Replacements in a nanobody directed at a nucleotide hydrolase

The target was oxidized purine nucleoside triphosphate hydrolase from Pelagibaculum spongiae.

Target sequence: MSSTSNTPGKFSVPFEDNWAPEQRASLVMMVRNDNMLLIHKKRGLGIGKILGPGGRQEPGESMEQCAKRELKEELCIDSGPLRLAGVNRFQFADGLSLEVHIYFGESFEGMPTETAEASPVWYPLGQLPYDKMWPDDEIWIPLMLQNRYFEGDWLFDHESLIDFTLRRVDETA

Starting nanobody, numbered sequentially: QVQLQESGGGLVQPGGSLRLSCAASGTFAFSPLMGWYRQAPGKERELVASITNNGNTFYAESVEGRFTISRDNVKNTLYLQMNSLKPEDTAMYYCRDFLRRSWGQGTQVTVSS

Predicted structure:
Amino acid sequence: MSSTSNTPGKFSVPFEDNWAPEQRASLVMMVRNDNMLLIHKKRGLGIGKILGPGGRQEPGESMEQCAKRELKEELCIDSGPLRLAGVNRFQFADGLSLEVHIYFGESFEGMPTETAEASPVWYPLGQLPYDKMWPDDEIWIPLMLQNRYFEGDWLFDHESLIDFTLRRVDETA
Amino acid sequence: QVQLQESGGGLVQPGGSLRLSCAASGTFAFSPLMGWYRQAPGKERELVASITNNGNTFYAESVEGRFTISRDNVKNTLYLQMNSLKPEDTAMYYCRDFLRRSWGQGTQVTVSS
Repeated sequence: MSSTSNTPGKFSVPFEDNWAPEQRASLVMMVRNDNMLLIHKKRGLGIGKILGPGGRQEPGESMEQCAKRELKEELCIDSGPLRLAGVNRFQFADGLSLEVHIYFGESFEGMPTETAEASPVWYPLGQLPYDKMWPDDEIWIPLMLQNRYFEGDWLFDHESLIDFTLRRVDETA
Repeated sequence: QVQLQESGGGLVQPGGSLRLSCAASGTFAFSPLMGWYRQAPGKERELVASITNNGNTFYAESVEGRFTISRDNVKNTLYLQMNSLKPEDTAMYYCRDFLRRSWGQGTQVTVSS
């Protein structure tokens, strides 16, 4: 099996038309009463950071099904309606590549509960903990909160954001 | 620890121009990605513009075509040229180093009608 080394200099934004993710994932940005439900990640990519609940697509799922399953698994809640807020494509220097579908929601049933995967935490929208989050979050979250659909390409070296493009695509009337 | 110092803010009439500068202390170079944010009273801090060490730029829609970000990697200085200023551009403007997750002290821009 050949070993491939990728660096920020090999990739540039916007990603080329033949770019493809190794993995697809969903994130859910749940907002209630001007507070956002976030998690302290206990496992996997982003461990130790604050982010939205979510995770990798399983075989046979739509991305929305993935979003709802991850909320249930990580926080024990059942989501109400979700809106696709945007799609982010991530390329890491170590070769990892992800396509992440960002869902926005305003309702759920149940009480967010700590699990082995995550601890829930609420933040007022004016006080989001961006310095503890992935650096791209402070760039696209405001667009989501303004109900503006986005598509982003994000180039990372470990946890450092190296470059990005962000397209504020067609808000369908 | 890198300290960032913004300057160039002030009071200006609508339609006017300002040029903001940001310098890093000591011998530390800027990170590959640098940006300008702004925060208006009662609002969240928002990204205004960013630039890579290779010159690739991003602009918020509200400022595109009016503001120009640039950087001088030799002088280790970041600039924001602000033209056709509007009252809604009134804010504290902050320099942002994305690698080091650091902010400057801010420089006030006030566009008064």

All structures and binding outcomes were computed predictions, untested by experiment.

The first mutant combined Leu33→Ile in the nanobody's CDR1 with Tyr59→His in CDR2. Leu33 lay against target Leu161, Ile162 and Phe164, and Tyr59 grazed target Arg168. Predicted affinity increased, making this design the reference. Ile33 kept the same partners, the His59 backbone hydrogen-bonded to Arg168, and binder Thr52 and Asn54 gained hydrogen bonds to target Asp163. These bonds may explain the gain, though neither replacement was tested alone.

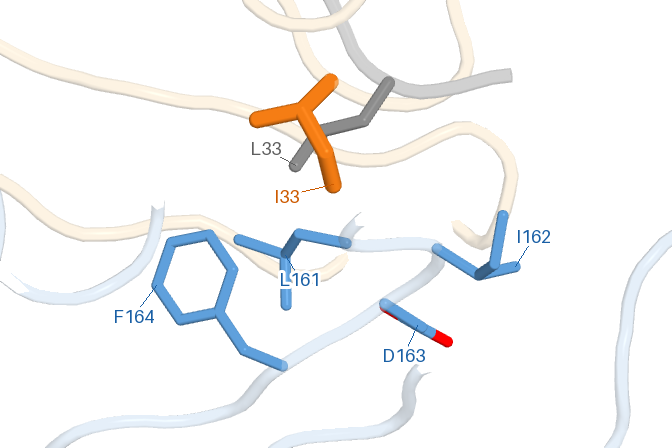
Leu33→Ile beside target Leu161, Ile162 and Phe164, with the old side chain gray, the new one orange and target residues blue. Each close-up shows one of several predicted models, with close polar atoms joined by dashes; the description keeps to bonds found in a majority of the models.

Asn54→Gly removed a CDR2 side chain that touched target Lys10 and hydrogen-bonded to Asp163 and the Phe11 backbone. Predicted binding was far weaker. No reliable complex emerged, perhaps because glycine offers Asp163 no side-chain donor and loosens the loop.

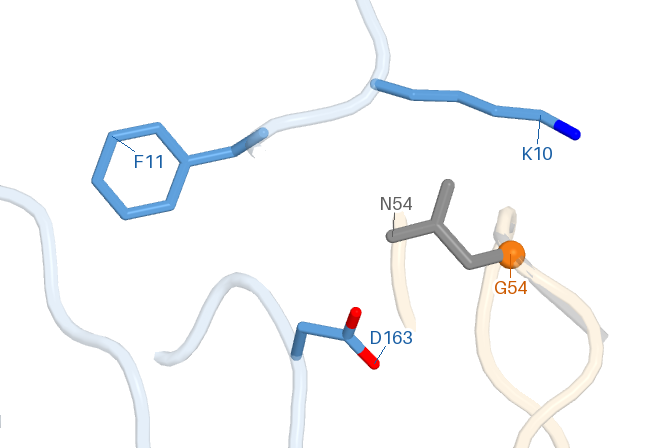
Asn54→Gly, overlaid on the reference pose, with target Lys10, Phe11 and Asp163.

Thr52→Pro and Asn54→Asp altered two CDR2 residues that hydrogen-bonded to target Asp163, with Thr52 also touching Phe164. The mutant ranked far lower and could not be placed with confidence. Asp54 would bring a negative charge beside Asp163, a plausible cause that this pair did not isolate.

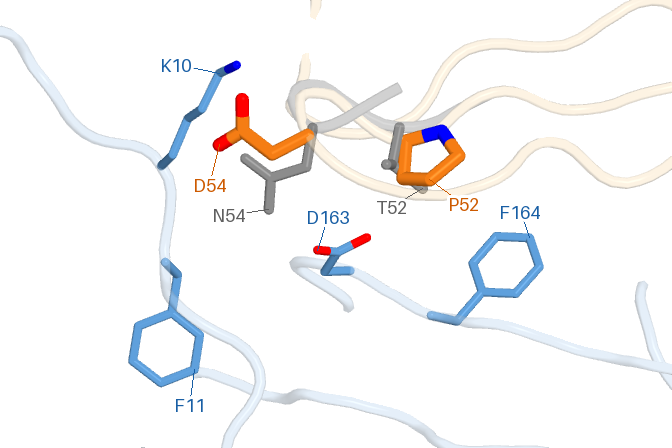
Thr52→Pro and Asn54→Asp, overlaid on the reference pose, with target Lys10, Asp163 and Phe164.

Asn54→Ser was paired with Phe58→Tyr in CDR2. Asn54 bonded to target Asp163, while Phe58 rested against target Leu143, Phe164, Leu166 and Arg168. Predicted affinity decreased sharply. Without a dependable pose, the cause was unclear: serine may have been too short, or the tyrosine hydroxyl unsuited to a largely nonpolar patch.

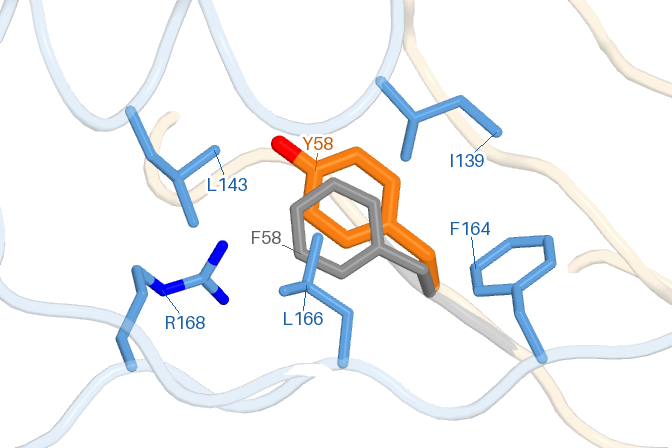
Phe58→Tyr, overlaid on the reference pose, with target Leu143, Phe164, Leu166 and Arg168.

Leu99→Asn replaced a CDR3 residue that only brushed target Ser160. The mutant was predicted to bind much more tightly and became the reference. Asn99 lay against target Ser160 and Leu161 and hydrogen-bonded to the Leu161 backbone. Its amide probably satisfied a backbone group that leucine could not, outweighing the contacts binder Ile33 and Asn54 lost with target Ile162 and Asp163.

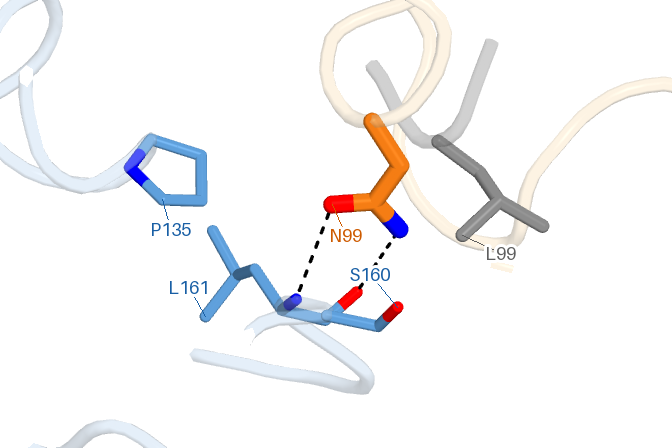
Leu99→Asn with target Pro135, Ser160 and Leu161.

Arg96→Tyr and Asn99→Tyr both fell in CDR3, where Arg96 formed salt bridges with target Asp131 and Glu138, and Asn99 bonded to the target's Leu161 backbone. The predicted effect was strongly negative, and no trustworthy pose was found. Losing either the positive charge or the compact amide could have been responsible.

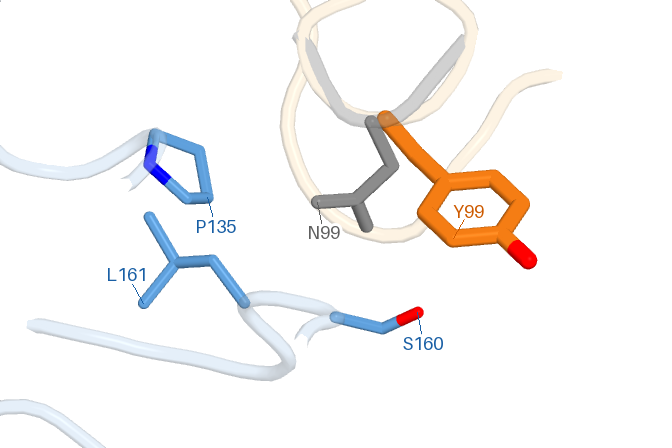
Asn99→Tyr, overlaid on the reference pose, with target Pro135, Ser160 and Leu161.

Thr52→Asn changed a CDR2 residue that hydrogen-bonded to target Asp163 and touched Phe164. This mutant ranked lower. Asn52 kept the bond but left Phe164. Despite gains nearby, binder Asn54 lost its bond to Asp163 and Phe58 lost target Leu143, suggesting that the longer side chain disturbed the loop's fit.

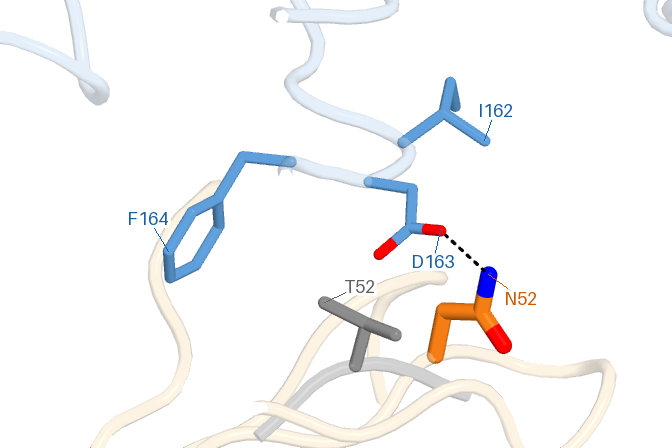
Thr52→Asn with target Ile162, Asp163 and Phe164.

His59→Arg in CDR2 accompanied Arg101→Pro in CDR3. His59 bonded to target Arg168 through its own backbone. Arg101 hydrogen-bonded to the target backbone at Tyr130 and Met133 and touched Asp131 and Pro135, close to the like-charged Lys49. Predicted binding was weaker. Arg59 preserved the backbone bond, but Pro101 made no lasting contact, so position 101 was the likelier source of the loss.

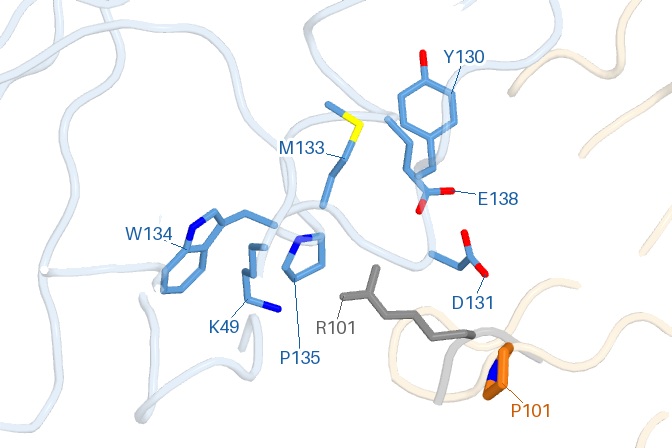
Arg101→Pro with target Lys49, Tyr130, Asp131 and Met133.

The next mutant carried Ser50→Arg in CDR2 and Phe98→Tyr in CDR3. Ser50 skimmed target Phe164, and Phe98 sat against target Glu138 and Ile139. Predicted affinity decreased greatly. Tyr98 retained its partners, while Arg50 pressed against target Ile139 and Phe164. Binder Leu47 lost Ile139, and Phe58 lost target Leu143 and Phe164, consistent with a bulky, charged residue crowding a hydrophobic patch.

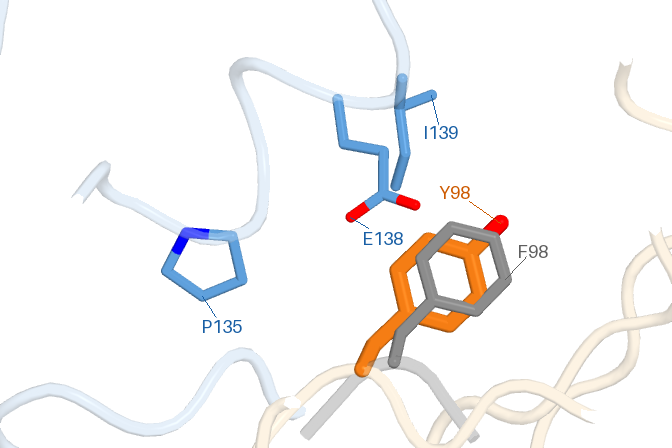
Phe98→Tyr with target Pro135, Glu138 and Ile139.

Thr52→Pro was then combined with Gly55→Tyr in CDR2. Thr52 engaged target Asp163 and Phe164, whereas Gly55 had no persistent partner. The ranking was essentially unchanged, and the reference stayed. Pro52 touched both target residues without the hydrogen bond, and Tyr55 found no partner. That bond thus seemed dispensable here, pointing to Asp54 in the earlier proline mutant, although the backgrounds differed.

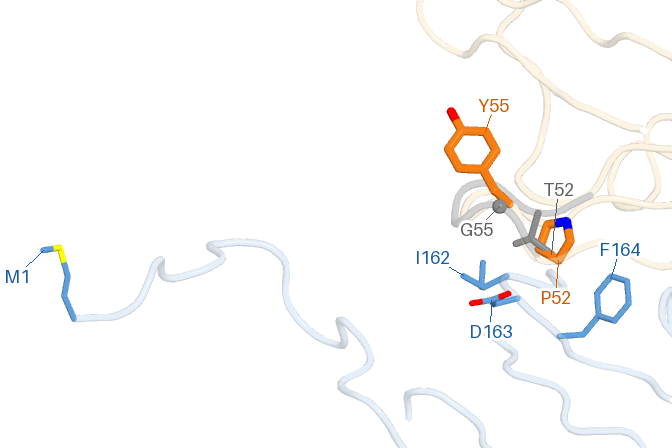
Thr52→Pro and Gly55→Tyr with target Met1, Asp163 and Phe164.

Gly55→Ser altered the same unengaged CDR2 position alone. The predicted effect was neutral, and the replacement was not kept. Ser55 also formed no stable contact, suggesting that this position contributed little to the interface.

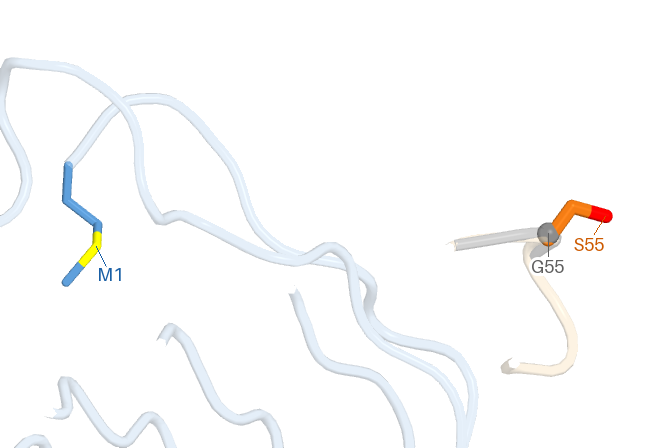
Gly55→Ser with target Met1.

Phe58→Asp and Asn99→Thr replaced the CDR2 ring on target Leu143, Phe164, Leu166 and Arg168 and the CDR3 amide bonded to target Leu161. The mutant was predicted to bind more weakly. Asp58 kept Leu166 and formed a salt bridge with Arg168, but binder Glu64 lost its own bridge to that arginine. Thr99 made only glancing contacts, without the backbone bond. The exchanged salt bridge probably added little to offset the losses at both sites.

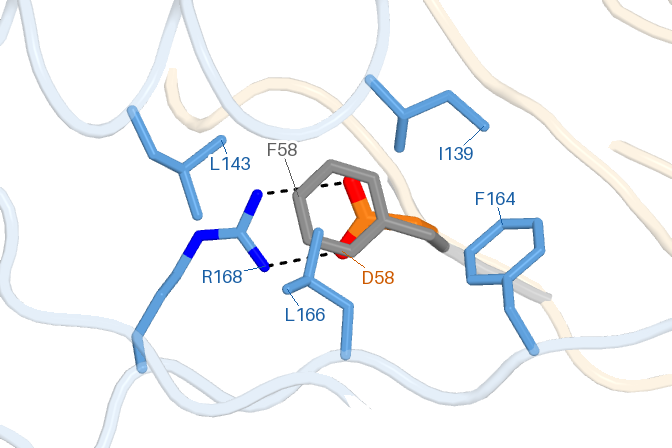
Phe58→Asp with target Leu143, Phe164, Leu166 and Arg168.

Ser50→Arg was next joined by Asn56→Val in CDR2. Ser50 lightly touched target Phe164, while Asn56 hydrogen-bonded to target Asp163 and contacted Thr165. This design ranked far lower. Arg50 gained a salt bridge with Asp163 and a bond to the Phe164 backbone, but Val56 scarcely reached Asp163. The pose shifted, separating framework Glu44 and Leu47 from target Gly126 and Ile139. Both Arg50 mutants fared poorly, suggesting too little room for arginine, though it was never tested alone.

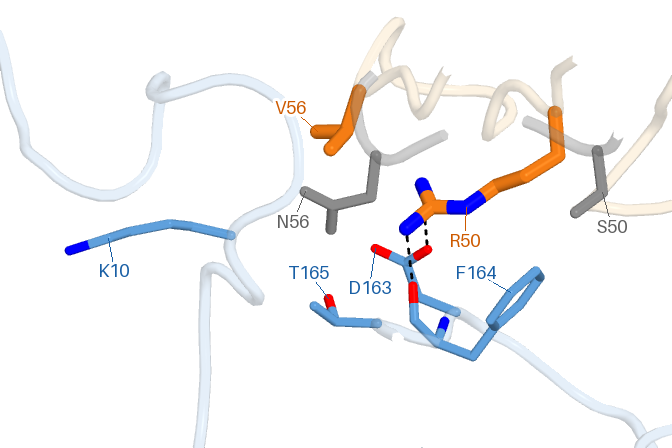
Ser50→Arg and Asn56→Val with target Asp163, Phe164 and Thr165.

Asn54→Thr changed a CDR2 residue whose remaining contact was its hydrogen bond to target Asp163. Predicted affinity held about level, and the reference stood. Thr54 kept the bond and nestled against Asp163, while binder Asn56 gained a bond to the target's Phe164 backbone. A hydroxyl could apparently stand in for the amide in this background.

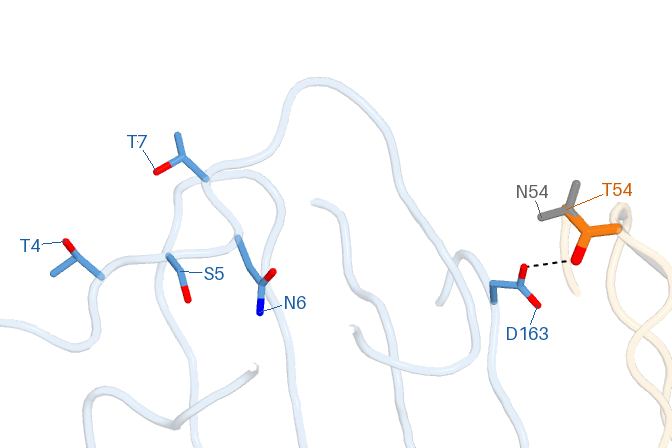
Asn54→Thr with target Asp163 and Thr4 to Thr7.

Thr52→Ser in CDR2 was combined with Arg101→Lys in CDR3. Thr52 engaged target Asp163 and Phe164, and Arg101 bonded to the target backbone at Tyr130 and Met133, near Lys49. Predicted binding was stronger, and this mutant became the reference. Both new residues kept the hydrogen bonds, and Lys101 gave up target Pro135 but no longer lay close to Lys49. Binder Ile33 and Asn54 gained contact with Asp163, as did Ser50 with Phe164. Reduced repulsion, a closer loop fit or both may have helped.

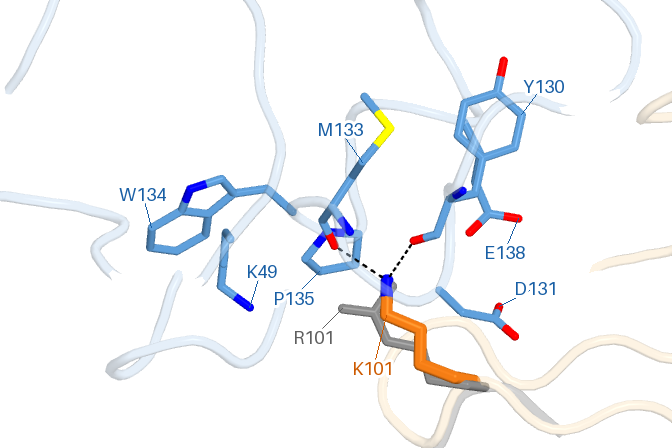
Arg101→Lys with target Lys49, Tyr130, Asp131 and Met133.

Pro32→Ala in CDR1 came with Phe58→Leu in CDR2. Pro32 touched target Ile162, and Phe58 spanned target Leu143, Phe164, Leu166 and Arg168. The mutant ranked about the same and was not adopted. Ala32 kept Ile162, but Leu58 retained only Leu166. The contacts did not explain why this loss cost so little.

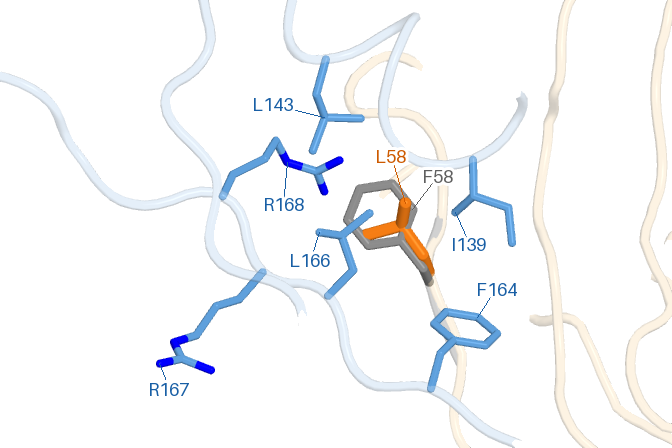
Phe58→Leu with target Leu143, Phe164, Leu166 and Arg168.

Ile33→Val shortened the CDR1 side chain lying along target Leu161 to Phe164. Predicted binding barely changed, so Ile33 remained. Valine lost Ile162 and Asp163 but kept Leu161 and Phe164, probably the contacts that mattered most there.

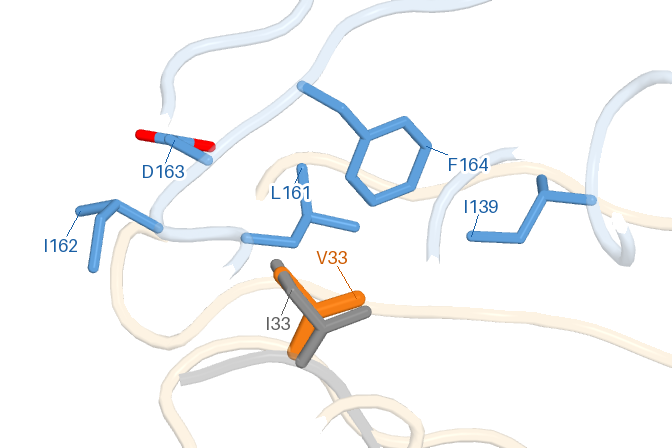
Ile33→Val with target Leu161, Ile162, Asp163 and Phe164.

The best design carried Leu33→Ile, Thr52→Ser, Tyr59→His, Leu99→Asn and Arg101→Lys. It ranked far higher than the starting nanobody, with a confidently predicted interface.

Final sequence: QVQLQESGGGLVQPGGSLRLSCAASGTFAFSPIMGWYRQAPGKERELVASISNNGNTFHAESVEGRFTISRDNVKNTLYLQMNSLKPEDTAMYYCRDFNRKSWGQGTQVTVSS

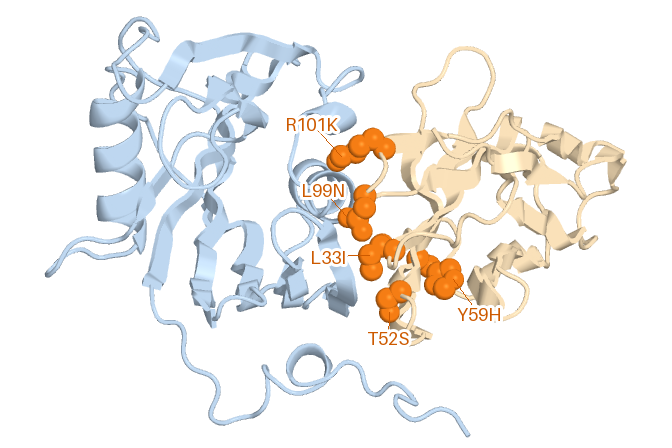
The final complex, with the target pale blue, the nanobody pale orange and side chains differing from the start as orange spheres.

Overall, the predictions favored a binder that followed the target strand from Ser160 to Arg168. Asparagine at binder position 99, bonded to the target's Leu161 backbone, gave the clearest single gain. Target Asp163 was best met by compact, uncharged donors: serine at binder position 52, asparagine or threonine at 54, and asparagine at 56. The nonpolar surface of target Ile139, Leu161, Phe164 and Leu166 suited hydrophobic residues at binder positions 33, 47, 58 and 98, with some latitude in size at 33 and 58.

The favored design also paired binder Arg96 with target Asp131 and Glu138, and placed Lys101 against the target backbone at Tyr130 and Met133. Framework Tyr37, Glu61 and Glu64 met target Glu138, Arg148 and Arg168, respectively, but were never varied. The predictions argued against asparagine at binder position 52 and glycine at 54. On the weaker evidence of paired replacements, they also disfavored arginine at 50, aspartate at 54 or 58, proline at 101, and giving up Arg96 or Asn99.